Scientist: The target is the sulfur transfer complex subunit TusB from Buchnera aphidicola.

Target sequence: MLHILLHSPYKISIKSLLSLSSETDDLVCIQDGVILGIKNNIYFKKIHFFFKIIYFLEDDLYARGLYKFILKSDKIIDYNCFVKLTAKHKKSITW

Starting minibinder: SSEDEDDEYDTPKVKRVRRKLRKLMKKIIRRHKSKEIKRLLRELESGPITNRQQRRLIRKVGIEIEEEDDLDELKELMDDLMQ

Modelled complex:
């Protein structure tokens, strides 16, 4: 299943996100969700434990001035990759 | 089937890992004071479990606790026991 994080991790129930995840699920962060990927985000390490891969939409990082603050190891994707990712999974849930 | 049989077959290294694990579990229980955490940790401690069951239980503990270092140490100690 694909989880799509639209809202800041500070504005959602992290417990609910983790509880609905399985070890094979991916997370893609778009809009304000890209804040998860900046250096020293307090939620990143814990959320990363629960998801197979975490992706960050490049356009939304640029729009928020966050690209230079993202970790080098983060998987940054463009919009075409995002569309393919949503098509790859049978189910998705938004946060 | 019994705690005595497990202790009888344990190497010195396994006994040391079990002691560290028990100390860590008591720390987590004391800090969080949660019936669910206590039950999950007791299930991890009390018997032979499969690797899949171990991962599932550690995930459930991880949902409830905030200390990421404690979760990492719990996973490391459990992995050491399963080897």

None of these binders has been made or tested, so all structures and outcomes are predictions.

What does R59E with D69I do?

Colleague: The binder's Arg59, in helix 4, hydrogen-bonds to the target's Ser21 and Phe50 backbone and lies against Ser22 and Glu23. Asp69, in helix 5, forms a salt bridge with target Lys45. The mutant is predicted to bind more weakly and has no reliable pose. Placing an acid beside Glu23 could hurt, as could losing the bridge.

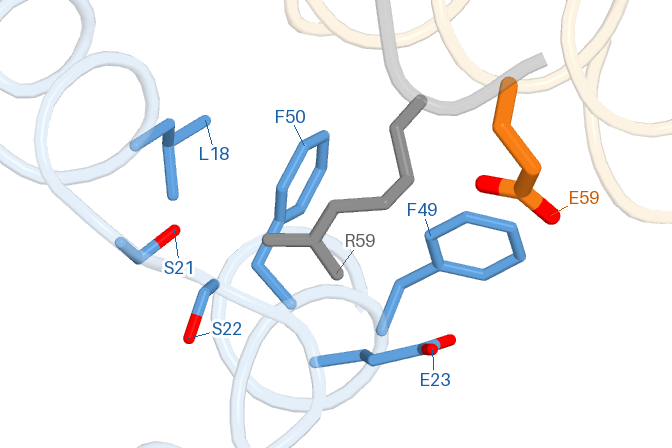
R59E overlaid on the earlier pose near target Ser21, Glu23 and Phe50, with the old side chain gray, the new orange and the target's residues blue. Only one of the repeated predictions is pictured each time, with dashes for its possible hydrogen bonds; the text counts only contacts that most of the models share.

Scientist: And I65P?

Colleague: Ile65, in the loop between binder helices 4 and 5, hydrogen-bonds through its backbone to target Lys46. Proline is expected to reduce affinity, leaving the placement uncertain. Its ring may distort the loop that presents this bond.

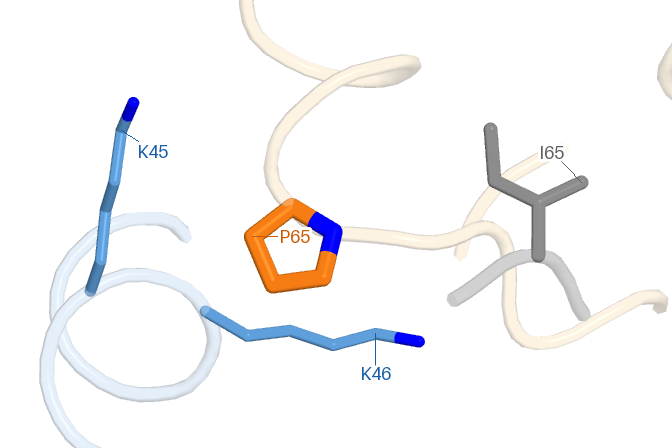
I65P overlaid on the earlier pose, with target Lys45 and Lys46.

Scientist: How about R59N with D72F?

Colleague: Arg59 reaches the target's Ser21 loop, and Asp72 in helix 5 pairs with target Lys45. Together the mutations are predicted to diminish binding, and no clear pose emerges. Asparagine may be too short for those hydrogen bonds, and phenylalanine cannot form a salt bridge.

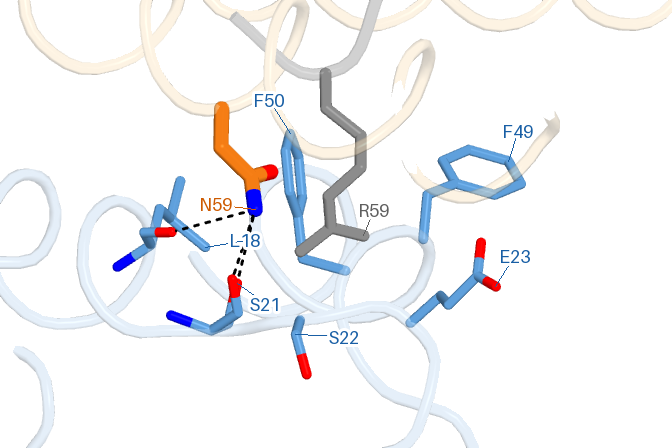
R59N with target Ser21, Glu23 and Phe50.

Scientist: What of E64K with I65R?

Colleague: Glu64, ending helix 4, pairs with target Lys15, beside Ile65's backbone bond to Lys46. This mutant is predicted to bind more weakly, without a settled position. Adding positive charges near target lysines plausibly causes repulsion.

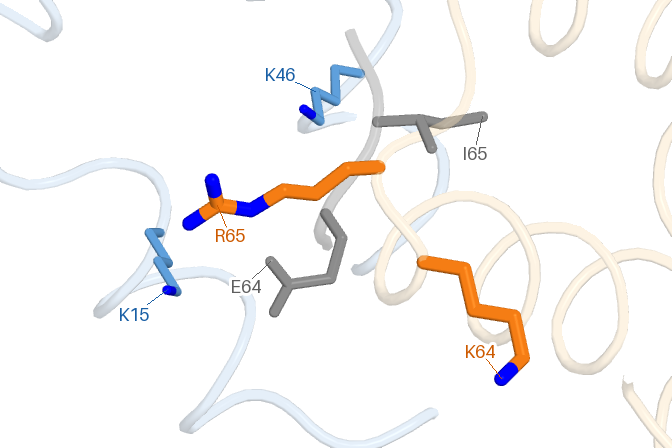
I65R and E64K with target Lys15 and Lys46.

Scientist: And R59S with E66K?

Colleague: Arg59 spans the target's Ser21 loop and Phe50, while Glu66 in the binder's loop only grazes Lys46. The pair is expected to reduce affinity, and its docking is unresolved. Serine may leave a gap, or the new lysine may repel Lys46.

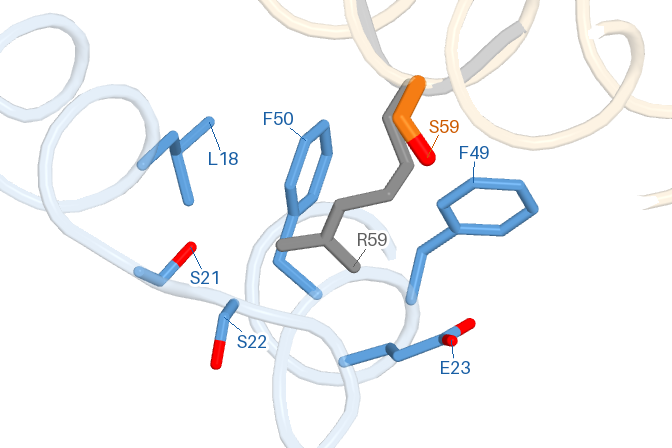
R59S overlaid on the earlier pose, with target Ser21, Glu23 and Phe50.

Scientist: What happens with N51E and D80E?

Colleague: Neither Asn51 in helix 4 nor Asp80 in helix 5 has a lasting target contact. Predicted binding is about unchanged. The glutamates also stay clear of the target, which probably explains it. The starting design remains the incumbent.

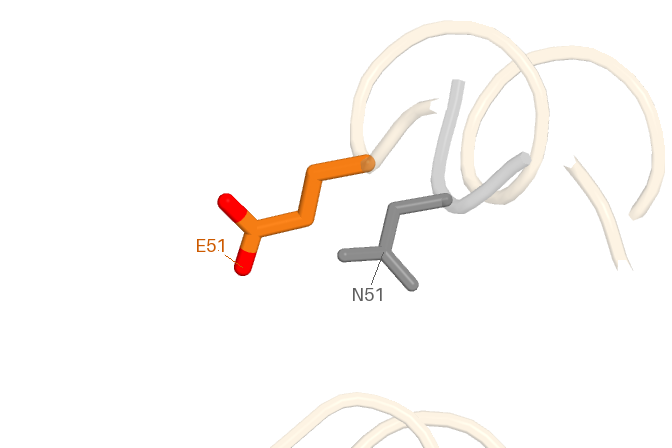
N51E, with no target residue near enough to draw.

Scientist: I65M with E68K?

Colleague: Ile65 has its backbone bond to target Lys46, and Glu68 in helix 5 rests against Lys45 and Lys46. These mutations are predicted to diminish binding, with no dependable pose. Reversing the charge beside those lysines is a likely cause, though methionine could contribute.

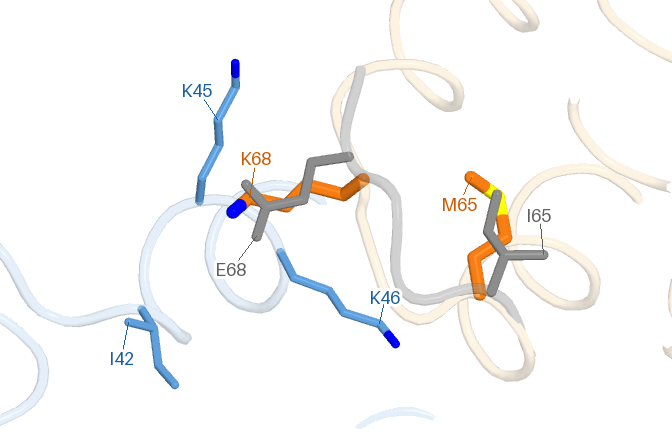
E68K and I65M with target Ile42, Lys45 and Lys46.

Scientist: What about E8V with R59L?

Colleague: Glu8 sits in a binder loop without steady target contact, and Arg59 bonds to target Ser21 and the Phe50 backbone. The mutant is predicted to bind more tightly and becomes the incumbent. Val8 stays off the interface, while Leu59 meets target Phe49 and Phe50. The binder's Ile63 gains a backbone bond to Lys46 and its Leu71 reaches Lys45 and Lys46, although Gly62's bond to Lys46 and Asp69's salt bridge disappear. Leucine plausibly suits the aromatic rings, but its effect isn't separated from Val8's.

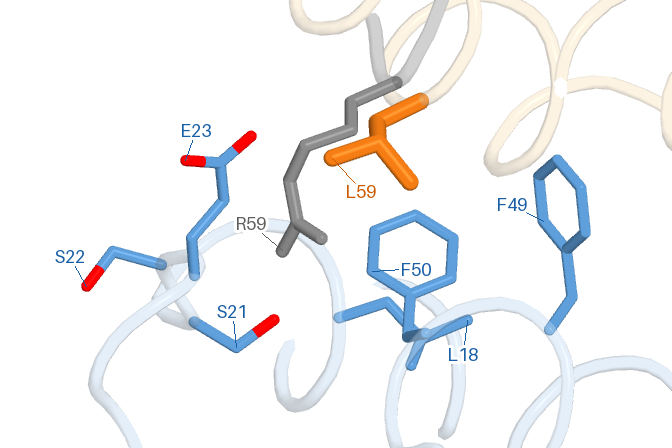
R59L with target Ser21, Phe49 and Phe50.

Scientist: And L59R with D79R?

Colleague: Leu59 lies on target Phe49 and Phe50, and Asp79 in helix 5 has no regular contact. The combination is expected to reduce affinity and gives no trustworthy pose. Losing leucine's contacts may matter, or the extra positive charge may be unwelcome near a lysine-rich surface.

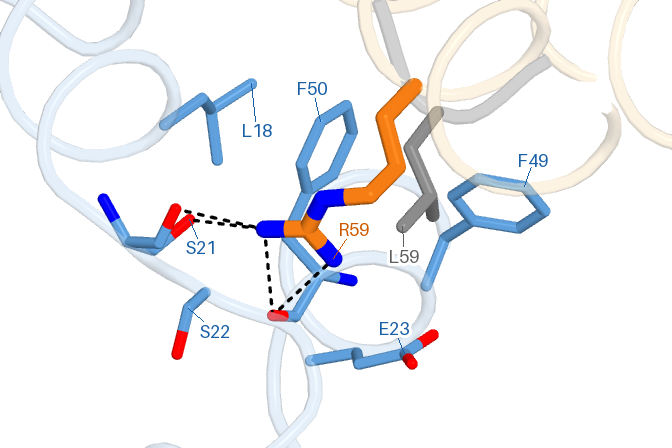
L59R with target Ser21, Glu23, Phe49 and Phe50.

Scientist: How does I63K with I65V fare?

Colleague: Ile63 in helix 4 nestles among target Lys15, Leu18, Ser19 and Phe50, and like Ile65 it bonds to Lys46 through its backbone. This mutant is predicted to bind more weakly, with its placement in doubt. Lysine probably fits poorly against Leu18 and Phe50, though valine's share is unknown.

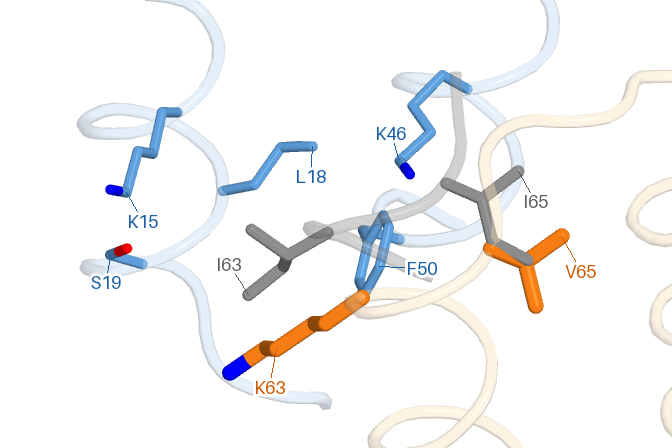
I63K and I65V with target Lys15, Leu18, Lys46 and Phe50.

Scientist: And I63V alone?

Colleague: That shortens the isoleucine lying among target Lys15, Leu18, Ser19 and Phe50. Affinity is expected to stay about the same, so the incumbent stands. Valine loses Ser19 but keeps the rest, including the Lys46 bond, suggesting that a smaller branched hydrophobe suffices.

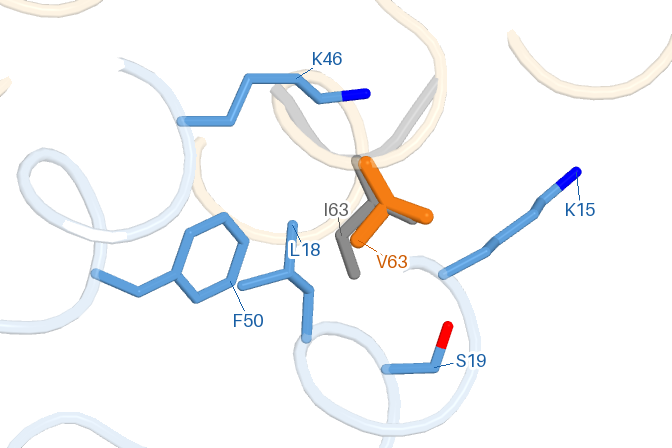
I63V with target Lys15, Leu18, Ser19 and Phe50.

Scientist: What about I63E?

Colleague: It puts an acid where Ile63 touches target Leu18, Phe50 and Lys15. The mutation is predicted to diminish binding sharply, and no credible pose remains. Even with Lys15 nearby, burying a charge against nonpolar residues is probably too costly.

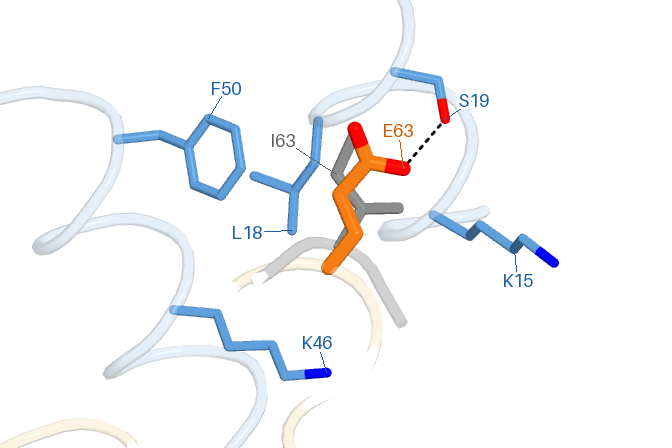
I63E with target Lys15, Leu18 and Phe50.

Scientist: G62A with I65V?

Colleague: Gly62 in helix 4 just brushes target Lys46, Phe49 and Phe50, and Ile65 holds its backbone bond to Lys46. The pair is expected to enhance affinity, making this the incumbent. Ala62 contacts Phe49, Val65 keeps the bond, and the binder's Glu68 gains a hydrogen bond to the backbone of target Ile42. Alanine may fill a small gap and steady the helix, but neither mutation can be credited alone.

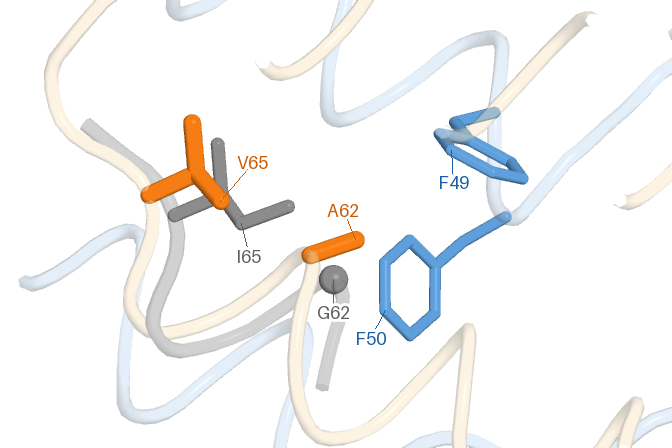
G62A and I65V with target Phe49 and Phe50.

Scientist: What do L71A and L74A do?

Colleague: Both leucines, in helix 5, rest on target Phe49, and Leu71 also touches Lys45 and Lys46. The mutant is predicted to bind far more weakly, with no well-defined pose. Alanines are probably too small to cover the ring.

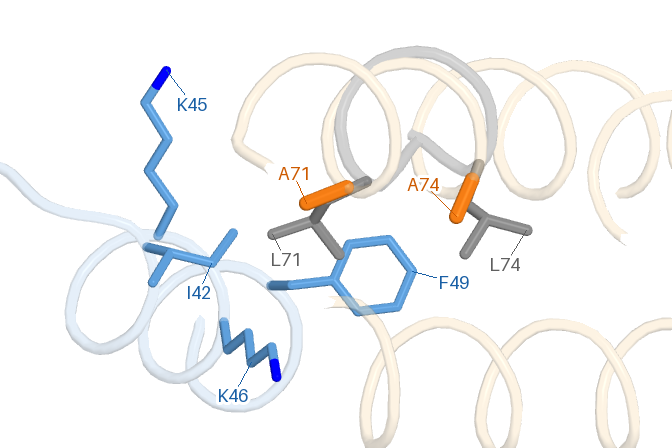
L71A and L74A with target Lys45, Lys46 and Phe49.

Scientist: And V65K with E68Q?

Colleague: Val65's backbone bonds to target Lys46, while Glu68 pairs with Lys45 and bonds to the Ile42 backbone. A large reduction in affinity is expected, and the docking becomes uncertain. Removing an acid and adding a base likely both work against the target's lysines.

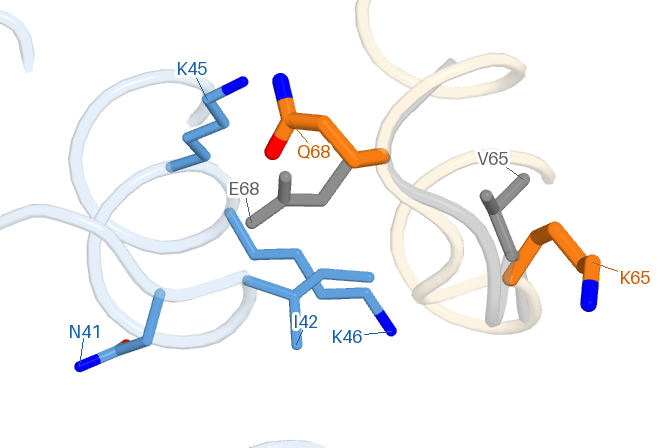
E68Q and V65K overlaid on the earlier pose, with target Ile42, Lys45 and Lys46.

Scientist: How about L59W with E68W?

Colleague: Leu59 touches target Phe49 and Phe50, and Glu68 engages Ile42 and Lys45. The tryptophans are predicted to diminish binding. Trp59 bonds to the Leu18 backbone and contacts Ser21, Ser22, Glu23 and Phe50, and the binder's Arg55 gains a salt bridge with Glu23. Trp68 still touches Ile42 and Lys45 but loses the hydrogen bond and salt bridge, which may outweigh those gains.

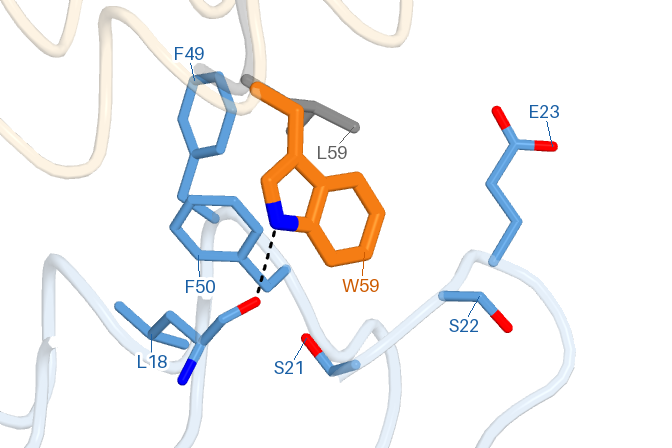
L59W with target Leu18, Ser21, Glu23 and Phe50.

Scientist: I63R with K75Q?

Colleague: Ile63 occupies the patch around target Leu18 and Phe50, and Lys75 in helix 5 leans on Phe49. This mutant is predicted to bind much more weakly and cannot be placed reliably. Arginine fits the pattern of charged residues faring poorly at binder position 63, though glutamine may add to the loss.

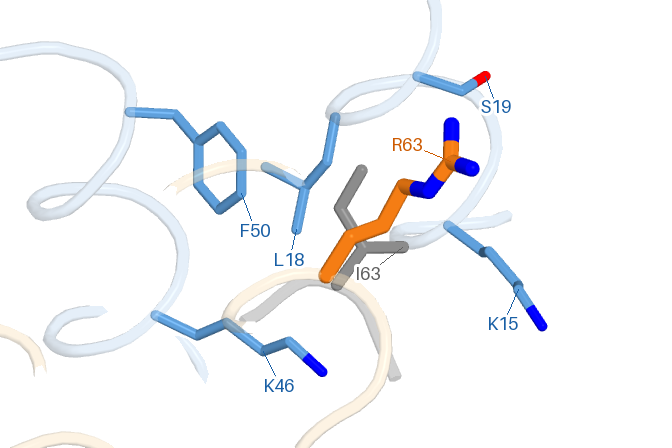
I63R with target Lys15, Leu18 and Phe50.

Scientist: And L59R by itself?

Colleague: It again replaces the leucine on target Phe49 and Phe50, now with Ala62 and Val65 present. The mutation is predicted to boost binding greatly, giving a new incumbent. Arg59 hydrogen-bonds to Ser21's side chain and backbone and lies along Ser22, Glu23 and Phe50. The binder's Arg55 pairs with Glu23 and its Ala62 gains a backbone bond to Lys46, while Glu68 lets go of Ile42.

Arginine's reach and polar tip seem to suit that loop. Its earlier showings may reflect D79R or the absence of Ala62 and Val65, but the contacts don't settle why leucine once came out ahead.

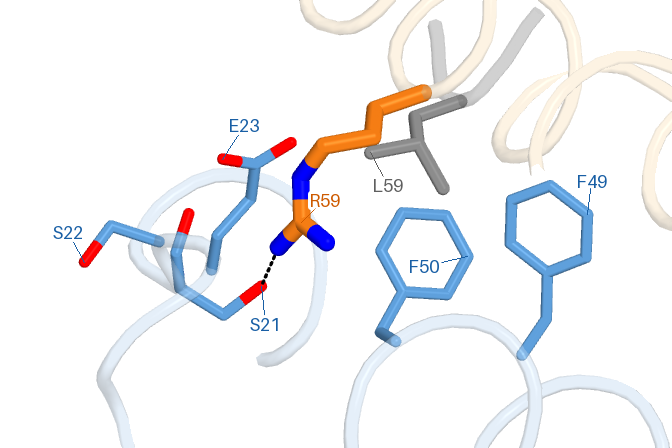
L59R with target Ser21, Ser22, Glu23 and Phe50.

Scientist: What does A62V do?

Colleague: Ala62 sits against target Phe49 and Phe50 with its backbone bonded to Lys46. Valine is expected to reduce affinity. It touches all these residues but loses the bond. Arg59 trades its bond with the Ser21 side chain for the Phe49 backbone and, along with the binder's Arg52, pairs with Glu23, while Ile63 leaves Ser19. The extra bulk probably nudges the helix out of place.

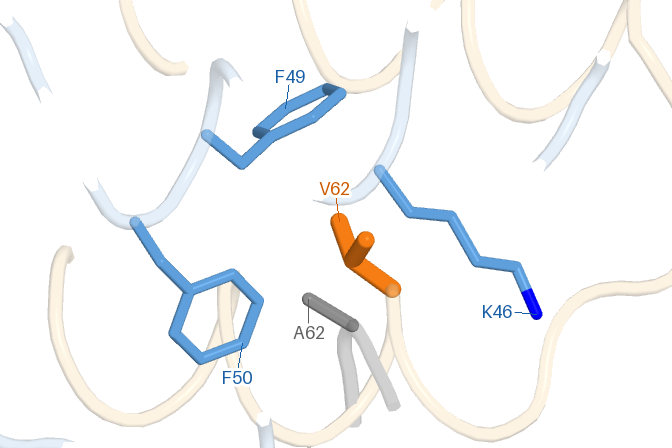
A62V with target Lys46, Phe49 and Phe50.

Scientist: Which design is best overall?

Colleague: The incumbent carrying E8V, G62A and I65V, with Arg59 restored. It is predicted to bind far more tightly than the start, with a confidently modelled interface.

Final sequence: SSEDEDDVYDTPKVKRVRRKLRKLMKKIIRRHKSKEIKRLLRELESGPITNRQQRRLIRKVAIEVEEEDDLDELKELMDDLMQ

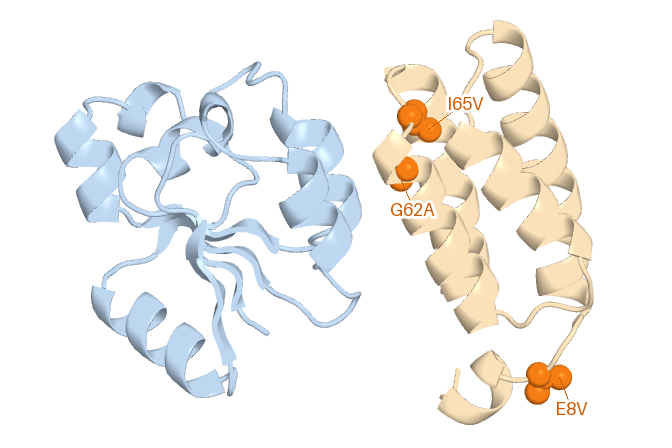
The final complex, with the target pale blue, the binder pale orange and side chains differing from the start as orange spheres.

Scientist: So what does this target want from a binder?

Colleague: The predictions favor nonpolar cover for its Leu18, Phe49 and Phe50. On the binder, that means isoleucine or valine at 63, a small alanine at 62 and leucines at 71 and 74, with Lys75 and Met78 also meeting Phe49. The backbone at 62, 63 and 65 should be free to bond with target Lys46.

Around that core, they favor acids at binder positions 64, 68 and 72 facing target Lys15 and Lys45. With Ala62 and Val65 present, they favor Arg59 at the target's Ser21 loop, alongside Arg55 pairing with Glu23. They disfavor charge at 63, added bulk at 62, proline at 65, trimming both leucines and new positive charges near the target's lysines, though several of these preferences rest on paired mutations.